Scientist: The target is the flagellar protein FlgN from Oceanobacillus: MSIQLIHAMNDLTATHKDLLELSKRKTETLTNNKLDEFQALLLEEQKLIRQLEKQEQKRQEAVEAWNEEQHHPAESLTITEILNRLTGEEQKMAEAAAVALTDTITELKRQEHLNKALLEESMKFVQLSMELVNPTIGSMNYGTASSEKMSGRSLFDSKA

The starting design is a 64-residue minibinder: MSRKPYAEMTPLERARHDLLETLRELRRDGRGNPPPGKRVYAAAIAATYGDDPEVVEAVEEWLD

Backbone model:
Amino acid sequence: MSIQLIHAMNDLTATHKDLLELSKRKTETLTNNKLDEFQALLLEEQKLIRQLEKQEQKRQEAVEAWNEEQHHPAESLTITEILNRLTGEEQKMAEAAAVALTDTITELKRQEHLNKALLEESMKFVQLSMELVNPTIGSMNYGTASSEKMSGRSLFDSKA
Amino acid sequence: MSRKPYAEMTPLERARHDLLETLRELRRDGRGNPPPGKRVYAAAIAATYGDDPEVVEAVEEWLD
């Protein structure tokens, strides 16, 4: 029964690794100003996110099945809590699954953070170009594009 | 829980430590707005650390 949970965790990890590879491709498109390719990758990303939603449901079902088998009806257990109750090879497999998922999520978060910064810089450039060609587009951020440029120009303001 | 030096941590303790440092670093940067589907990412962390109040707090601060 713990094997079903370990399998669910490994499936989540595999899909997060696919998201990480997709995220690295997003970084390339942003650094090379290939925004149409970036948009195509967003569609692929949505498919992977829907896959994660299904896999999370399967993980929750695996936890419920394990709880019923172990007579722990009161709460959902994390893999960490289950590790404390496992021994031997199952404990090692569950630990490896937890480490792999956690490390993959950590790396994905870092990559997505970089992508957000790159996208924000690219979008500022596009907004400026559109305002120069068609001033009516700028009416939503009316008139003083210079104040918008000032607020978003410096990396030193990234925390604000 | 994570009072140990990093070199003395188990693989899982190191993974948890690195996740926490990353979440806190991204919050301090101010550009940590979650990508689309942030609920799925939070659920994956909850699958491993949902009973860990320090990790849960870091995730909630990141989501806010």

How does it sit?

Colleague: Its first helix lies along the target from Ala98 to Arg110, and the following loop reaches target His113 and Lys116. Its second helix meets target residues including Leu52, Arg59 and Ile79. Every structure and binding outcome here is computed, and none is measured.

Scientist: The first round pairs binder mutations A15N and D29W. What happens?

Colleague: Ala15 rests against target Val99 and Thr102, and Asp29 hydrogen-bonds to target His113. The pair is predicted to diminish binding, so the start remains our baseline, the best design so far. No reliable pose emerges, and neither mutation can be blamed alone.

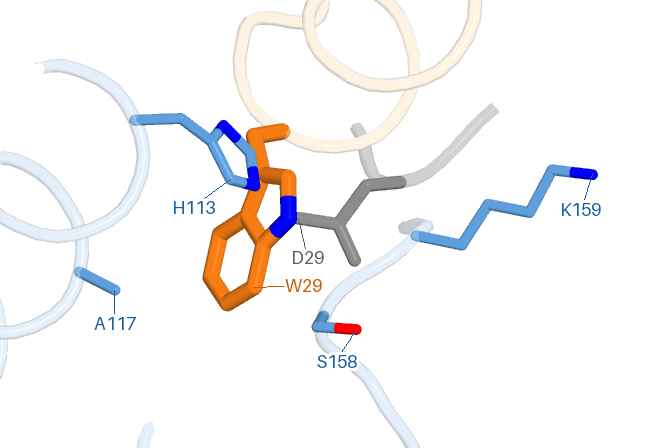
D29W overlaid on the earlier pose, with the old side chain gray, the new one orange, and target His113, Ala117, Ser158 and Lys159 blue. Only one of the repeated predictions is pictured each time, with dashes for its possible hydrogen bonds; a bond that most other predictions lack is treated as absent in the text.

Scientist: What about L19T?

Colleague: Binder Leu19, in the first helix, contacts target Thr102. Threonine is predicted to diminish binding. The binder's placement becomes uncertain, perhaps because a shorter, more polar side chain covers that surface poorly.

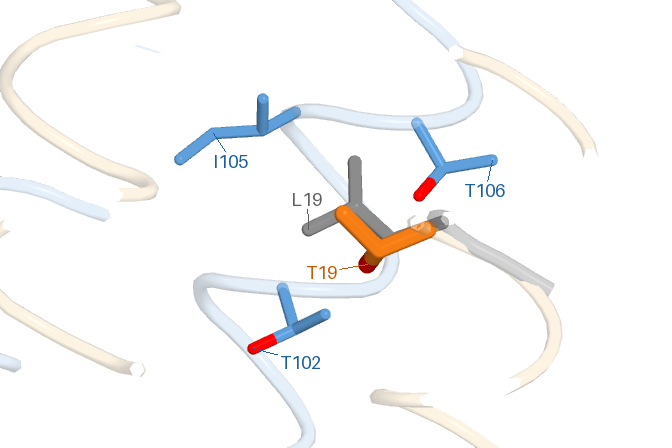
L19T overlaid on the earlier pose, near target Thr102, Ile105 and Thr106.

Scientist: And L26G?

Colleague: Leu26, in the loop after that helix, leans on target Lys109 and His113. Glycine is predicted to boost binding and joins the baseline. It only grazes Lys109, and the pose shifts: binder Thr22 gains packing and a backbone hydrogen bond with Lys109, while it and binder Glu25 release target Arg110. Glycine's flexibility may let the helix resettle.

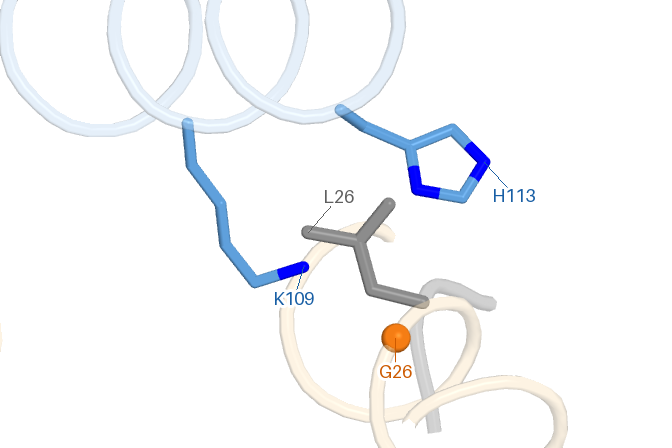
L26G with target Lys109 and His113.

Scientist: What does G37A do?

Colleague: Loop residue Gly37 just brushes target Ile49. Predicted binding is about unchanged, so glycine stays. Alanine sits more fully against Ile49, and hydrogen bonds form elsewhere with target His113 and Thr80, without evident benefit.

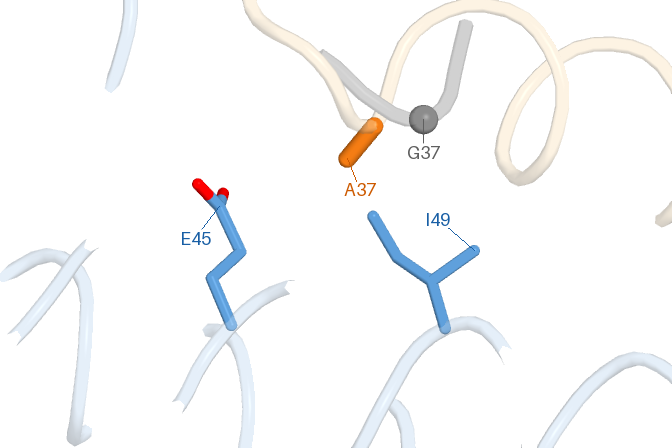
G37A with target Glu45 and Ile49.

Scientist: How about T48Y?

Colleague: Thr48, in the second helix, touches target Ile79 and makes a backbone hydrogen bond with target Thr80. The mutation is predicted to boost binding greatly and is kept. Tyrosine reaches target Met9, Ile79, Ala98 and Leu101, and takes over binder Ala47's backbone bond to Ile79. It probably fills a hydrophobic patch that threonine leaves open.

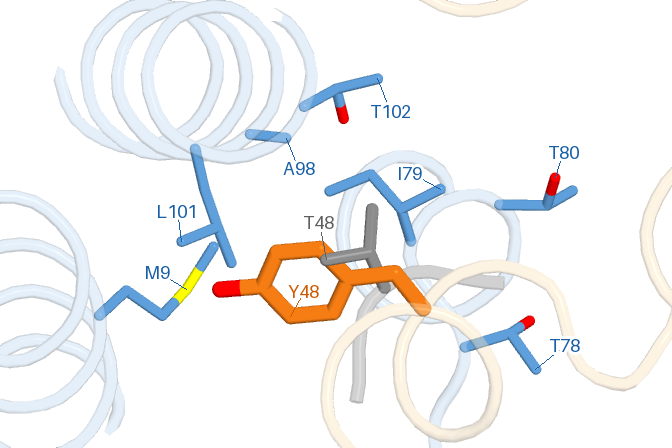
T48Y with target Met9, Ile79, Ala98 and Leu101.

Scientist: What follows from W62E?

Colleague: Trp62, in the third helix, lies against target Lys109. Glutamate is predicted to diminish binding. It keeps that contact and adds a salt bridge, so the contacts don't explain the loss.

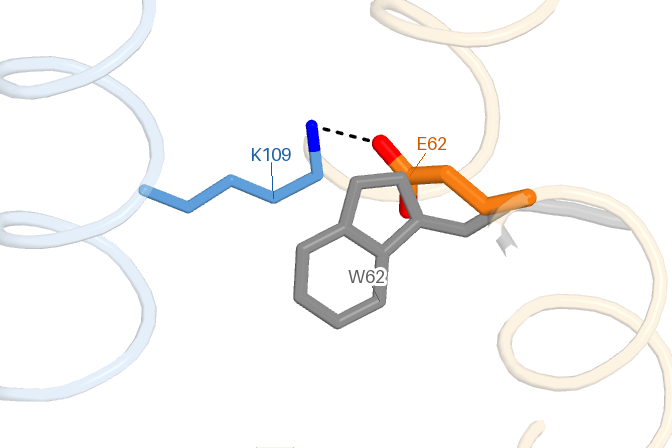
W62E with target Lys109.

Scientist: And D18R together with L19H?

Colleague: Asp18 sits near the like-charged target Asp103. Binder Leu19 touches target Thr102 and now has a backbone hydrogen bond with target Thr106. Together they are predicted to diminish binding sharply, leaving no dependable pose. Losing leucine may be responsible, but arginine's effect cannot be separated.

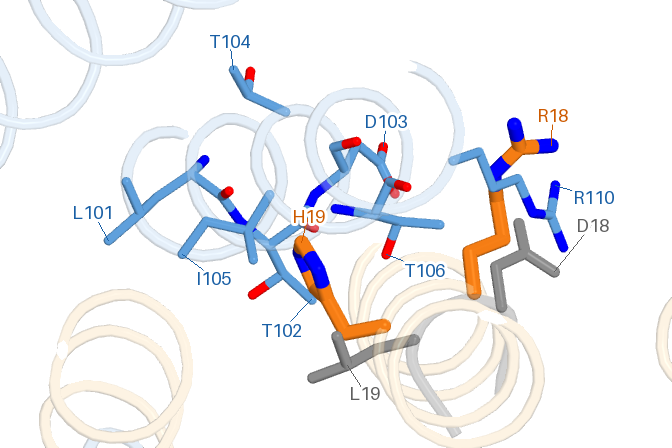
D18R and L19H overlaid on the earlier pose, near target Thr102, Asp103 and Thr106.

Scientist: How does D51P fare?

Colleague: Asp51, in the loop after the second helix, hydrogen-bonds to target Thr78. Predicted binding diminishes greatly, with no clear docking arrangement. Proline lacks the bonding side chain and may also distort the loop.

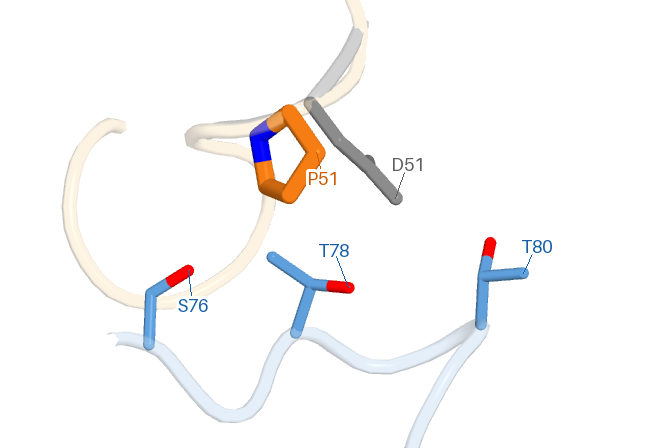
D51P overlaid on the earlier pose, near target Ser76, Thr78 and Thr80.

Scientist: What about P11L with D51Y?

Colleague: Pro11, in the first helix, skims target Val99, while Asp51 holds target Thr78. This pair is predicted to diminish binding severely. The complex is too uncertain to read; losing aspartate is a plausible cause, though either mutation could contribute.

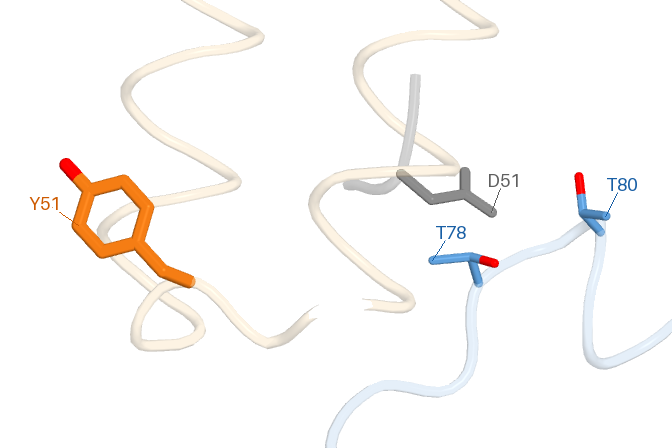
D51Y overlaid on the earlier pose, near target Thr78 and Thr80.

Scientist: And L19S?

Colleague: Binder Leu19 still meets target Thr102 and Thr106. With serine, predicted binding diminishes steeply and no trustworthy pose remains. As with threonine, lost nonpolar bulk is the likely reason.

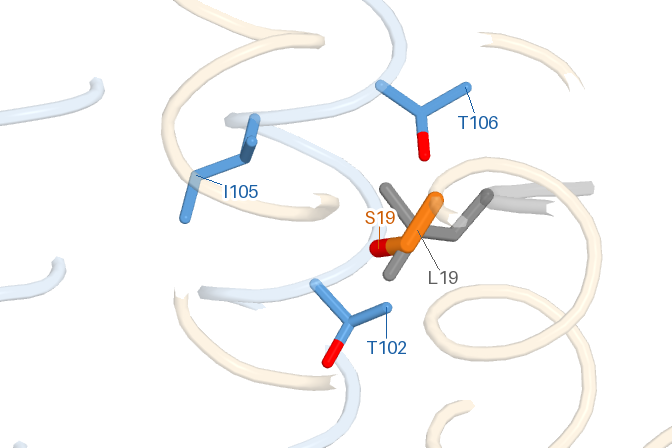
L19S overlaid on the earlier pose, near target Thr102, Ile105 and Thr106.

Scientist: What happens with A15K?

Colleague: Ala15 faces target Val99 and Thr102. Lysine is predicted to diminish binding greatly. The binder has no convincing placement, suggesting that a long, charged side chain fits poorly between these helices.

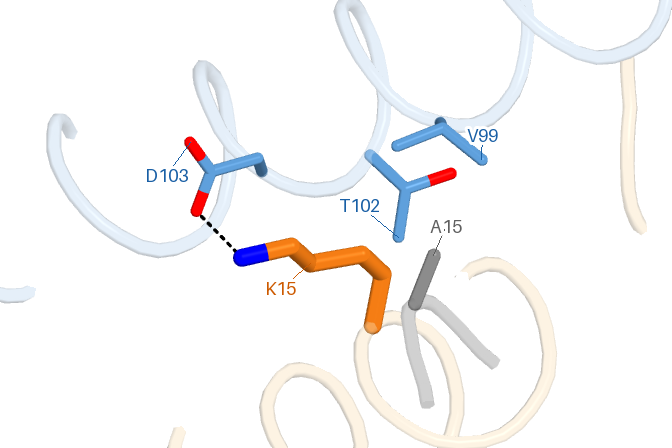
A15K with target Val99, Thr102 and Asp103.

Scientist: And A15R?

Colleague: It replaces the same methyl group against target Val99 and Thr102, and is also predicted to diminish binding greatly. The pose is again unresolved. Crowding probably outweighs any attraction to target Asp103.

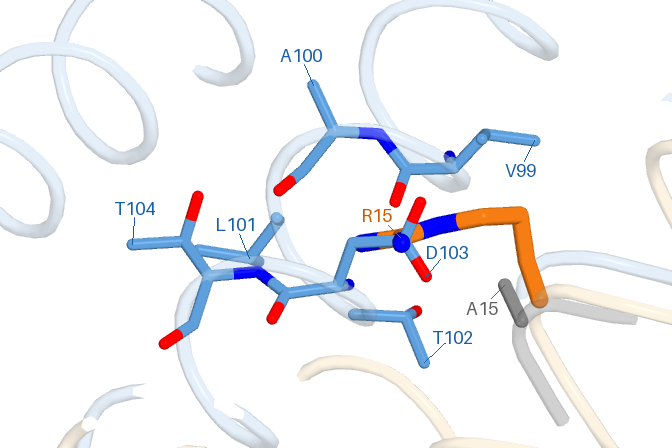
A15R overlaid on the earlier pose, near target Val99, Thr102 and Asp103.

Scientist: What does A47M do?

Colleague: Ala47, in the second helix, lightly touches target Arg59, Leu77 and Thr78. Binding is predicted to diminish sharply. Methionine reaches target Leu12, Glu56 and Arg59, while binder Val40 trades target Leu52 for Ile49. The added bulk may nudge the helix out of its seat.

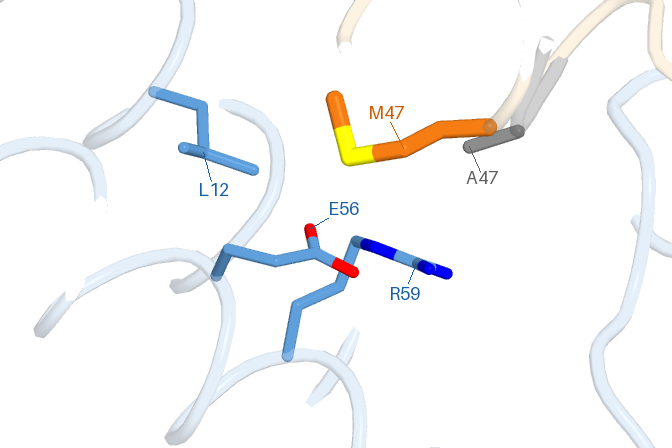
A47M with target Leu12, Glu56 and Arg59.

Scientist: How about G32F?

Colleague: Loop residue Gly32 has no lasting contact with the target. Phenylalanine is predicted to diminish binding severely. There is no reliable pose to explain why, though the loop may need a backbone shape that favors glycine.

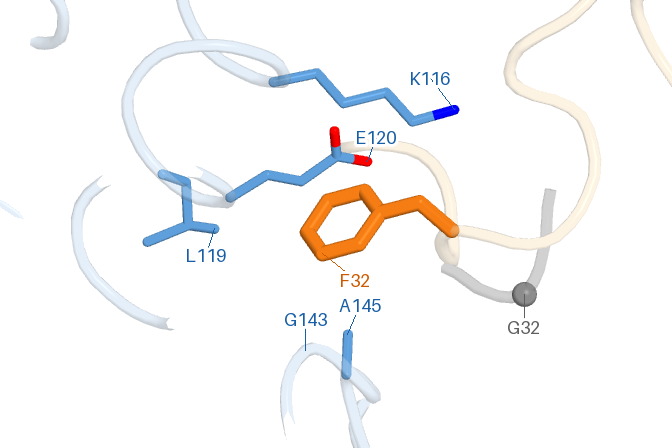
G32F with target Lys116, Leu119 and Glu120.

Scientist: And L23Q?

Colleague: Leu23, in the first helix, presses against target Lys109. Predicted binding diminishes greatly, and the docking becomes uncertain. Leucine probably suits the hydrocarbon stretch of that lysine better than polar glutamine does.

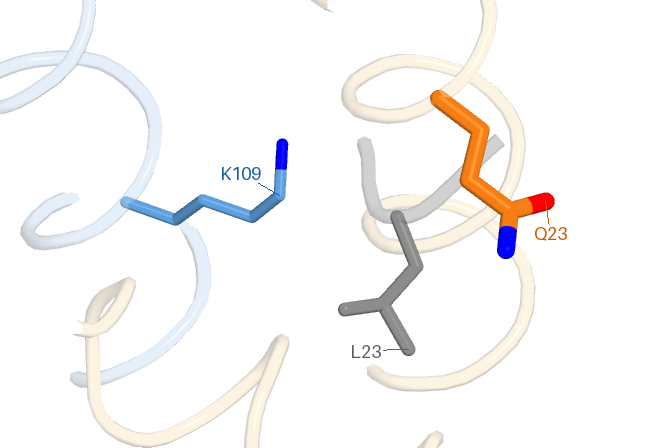
L23Q overlaid on the earlier pose, near target Lys109.

Scientist: What about V40L with Y48I?

Colleague: In the second helix, Val40 touches target Leu52, and Tyr48 covers the patch around target Ile79. The pair is predicted to boost binding and enters the baseline. Leu40 spans target Ile49, Leu52 and Glu53. Ile48 retains target Ile79 and Leu101, with a backbone bond to target Thr80, and binder Tyr41 gains target His16 and Leu19. Packing may improve along the helix, but neither mutation earns the credit alone.

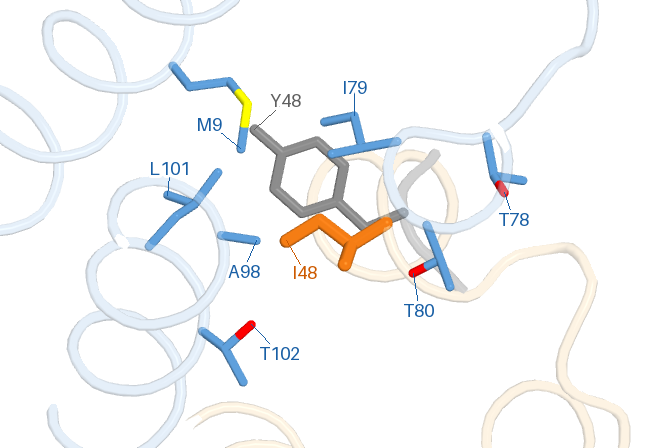
Y48I with target Ile79, Thr80 and Leu101.

Scientist: How does D51L fare?

Colleague: Asp51 bonds to target Thr78 and sits near the like-charged target Glu81. Leucine is predicted to diminish binding greatly. It makes no consistent target contact, suggesting that aspartate's hydrogen bond matters more than the repulsion.

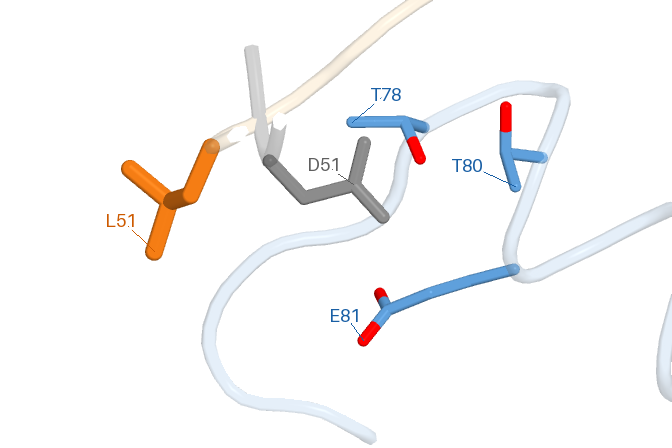
D51L with target Thr78, Thr80 and Glu81.

Scientist: And N33D?

Colleague: Loop residue Asn33 has no stable target partner in this baseline. The mutation is predicted to leave binding about the same and is not kept. Aspartate finds no partner either, which may be why.

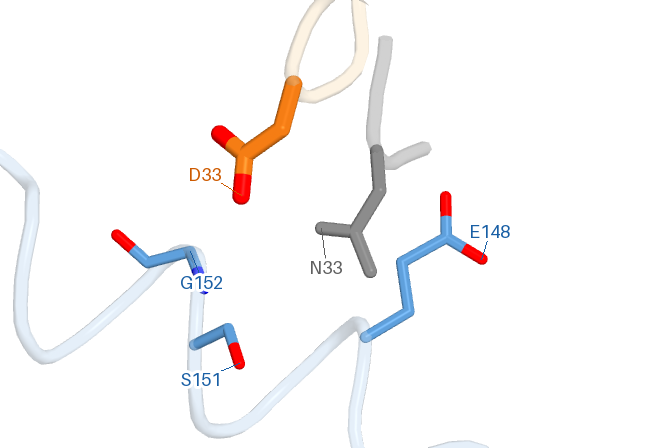
N33D with target Glu148, Ser151 and Gly152.

Scientist: Which design is best overall?

Colleague: The one carrying L26G, V40L and T48I, which together are predicted to boost binding greatly over the start: MSRKPYAEMTPLERARHDLLETLREGRRDGRGNPPPGKRLYAAAIAAIYGDDPEVVEAVEEWLD

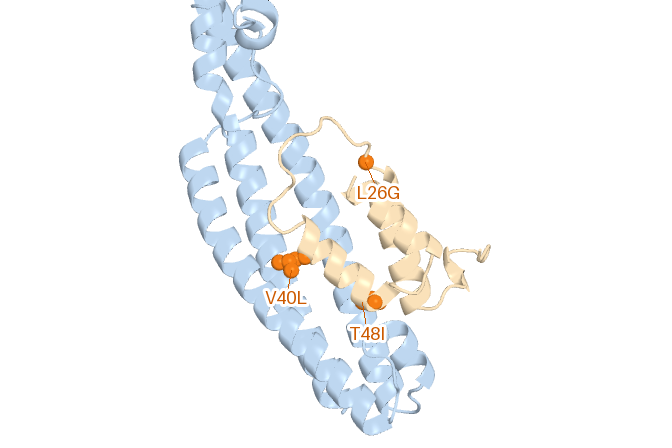
The final complex, with the target pale blue, the binder pale orange, and side chains that differ from the start as orange spheres.

Scientist: So what does this target want from a binder?

Colleague: The predictions favor two helices with closely fitted nonpolar side chains. On the binder's first helix, that means small Ala15 against target Val99 and Thr102, with leucines at 19 and 23 against target Thr102 and Lys109. On the second, they favor a sizeable hydrophobic residue at 48 for target Ile79 and Leu101, best as isoleucine paired with Leu40, which sits alongside binder Tyr41 on target Leu52. Around these, they favor binder Asp51 bonding to target Thr78, binder Trp62 on target Lys109, and loop glycines at 26 and 32.

They disfavor long side chains at binder positions 15 and 47, polar replacements at 19, 23 and 62, and losing Asp51. An added contact or salt bridge does not by itself improve predicted binding.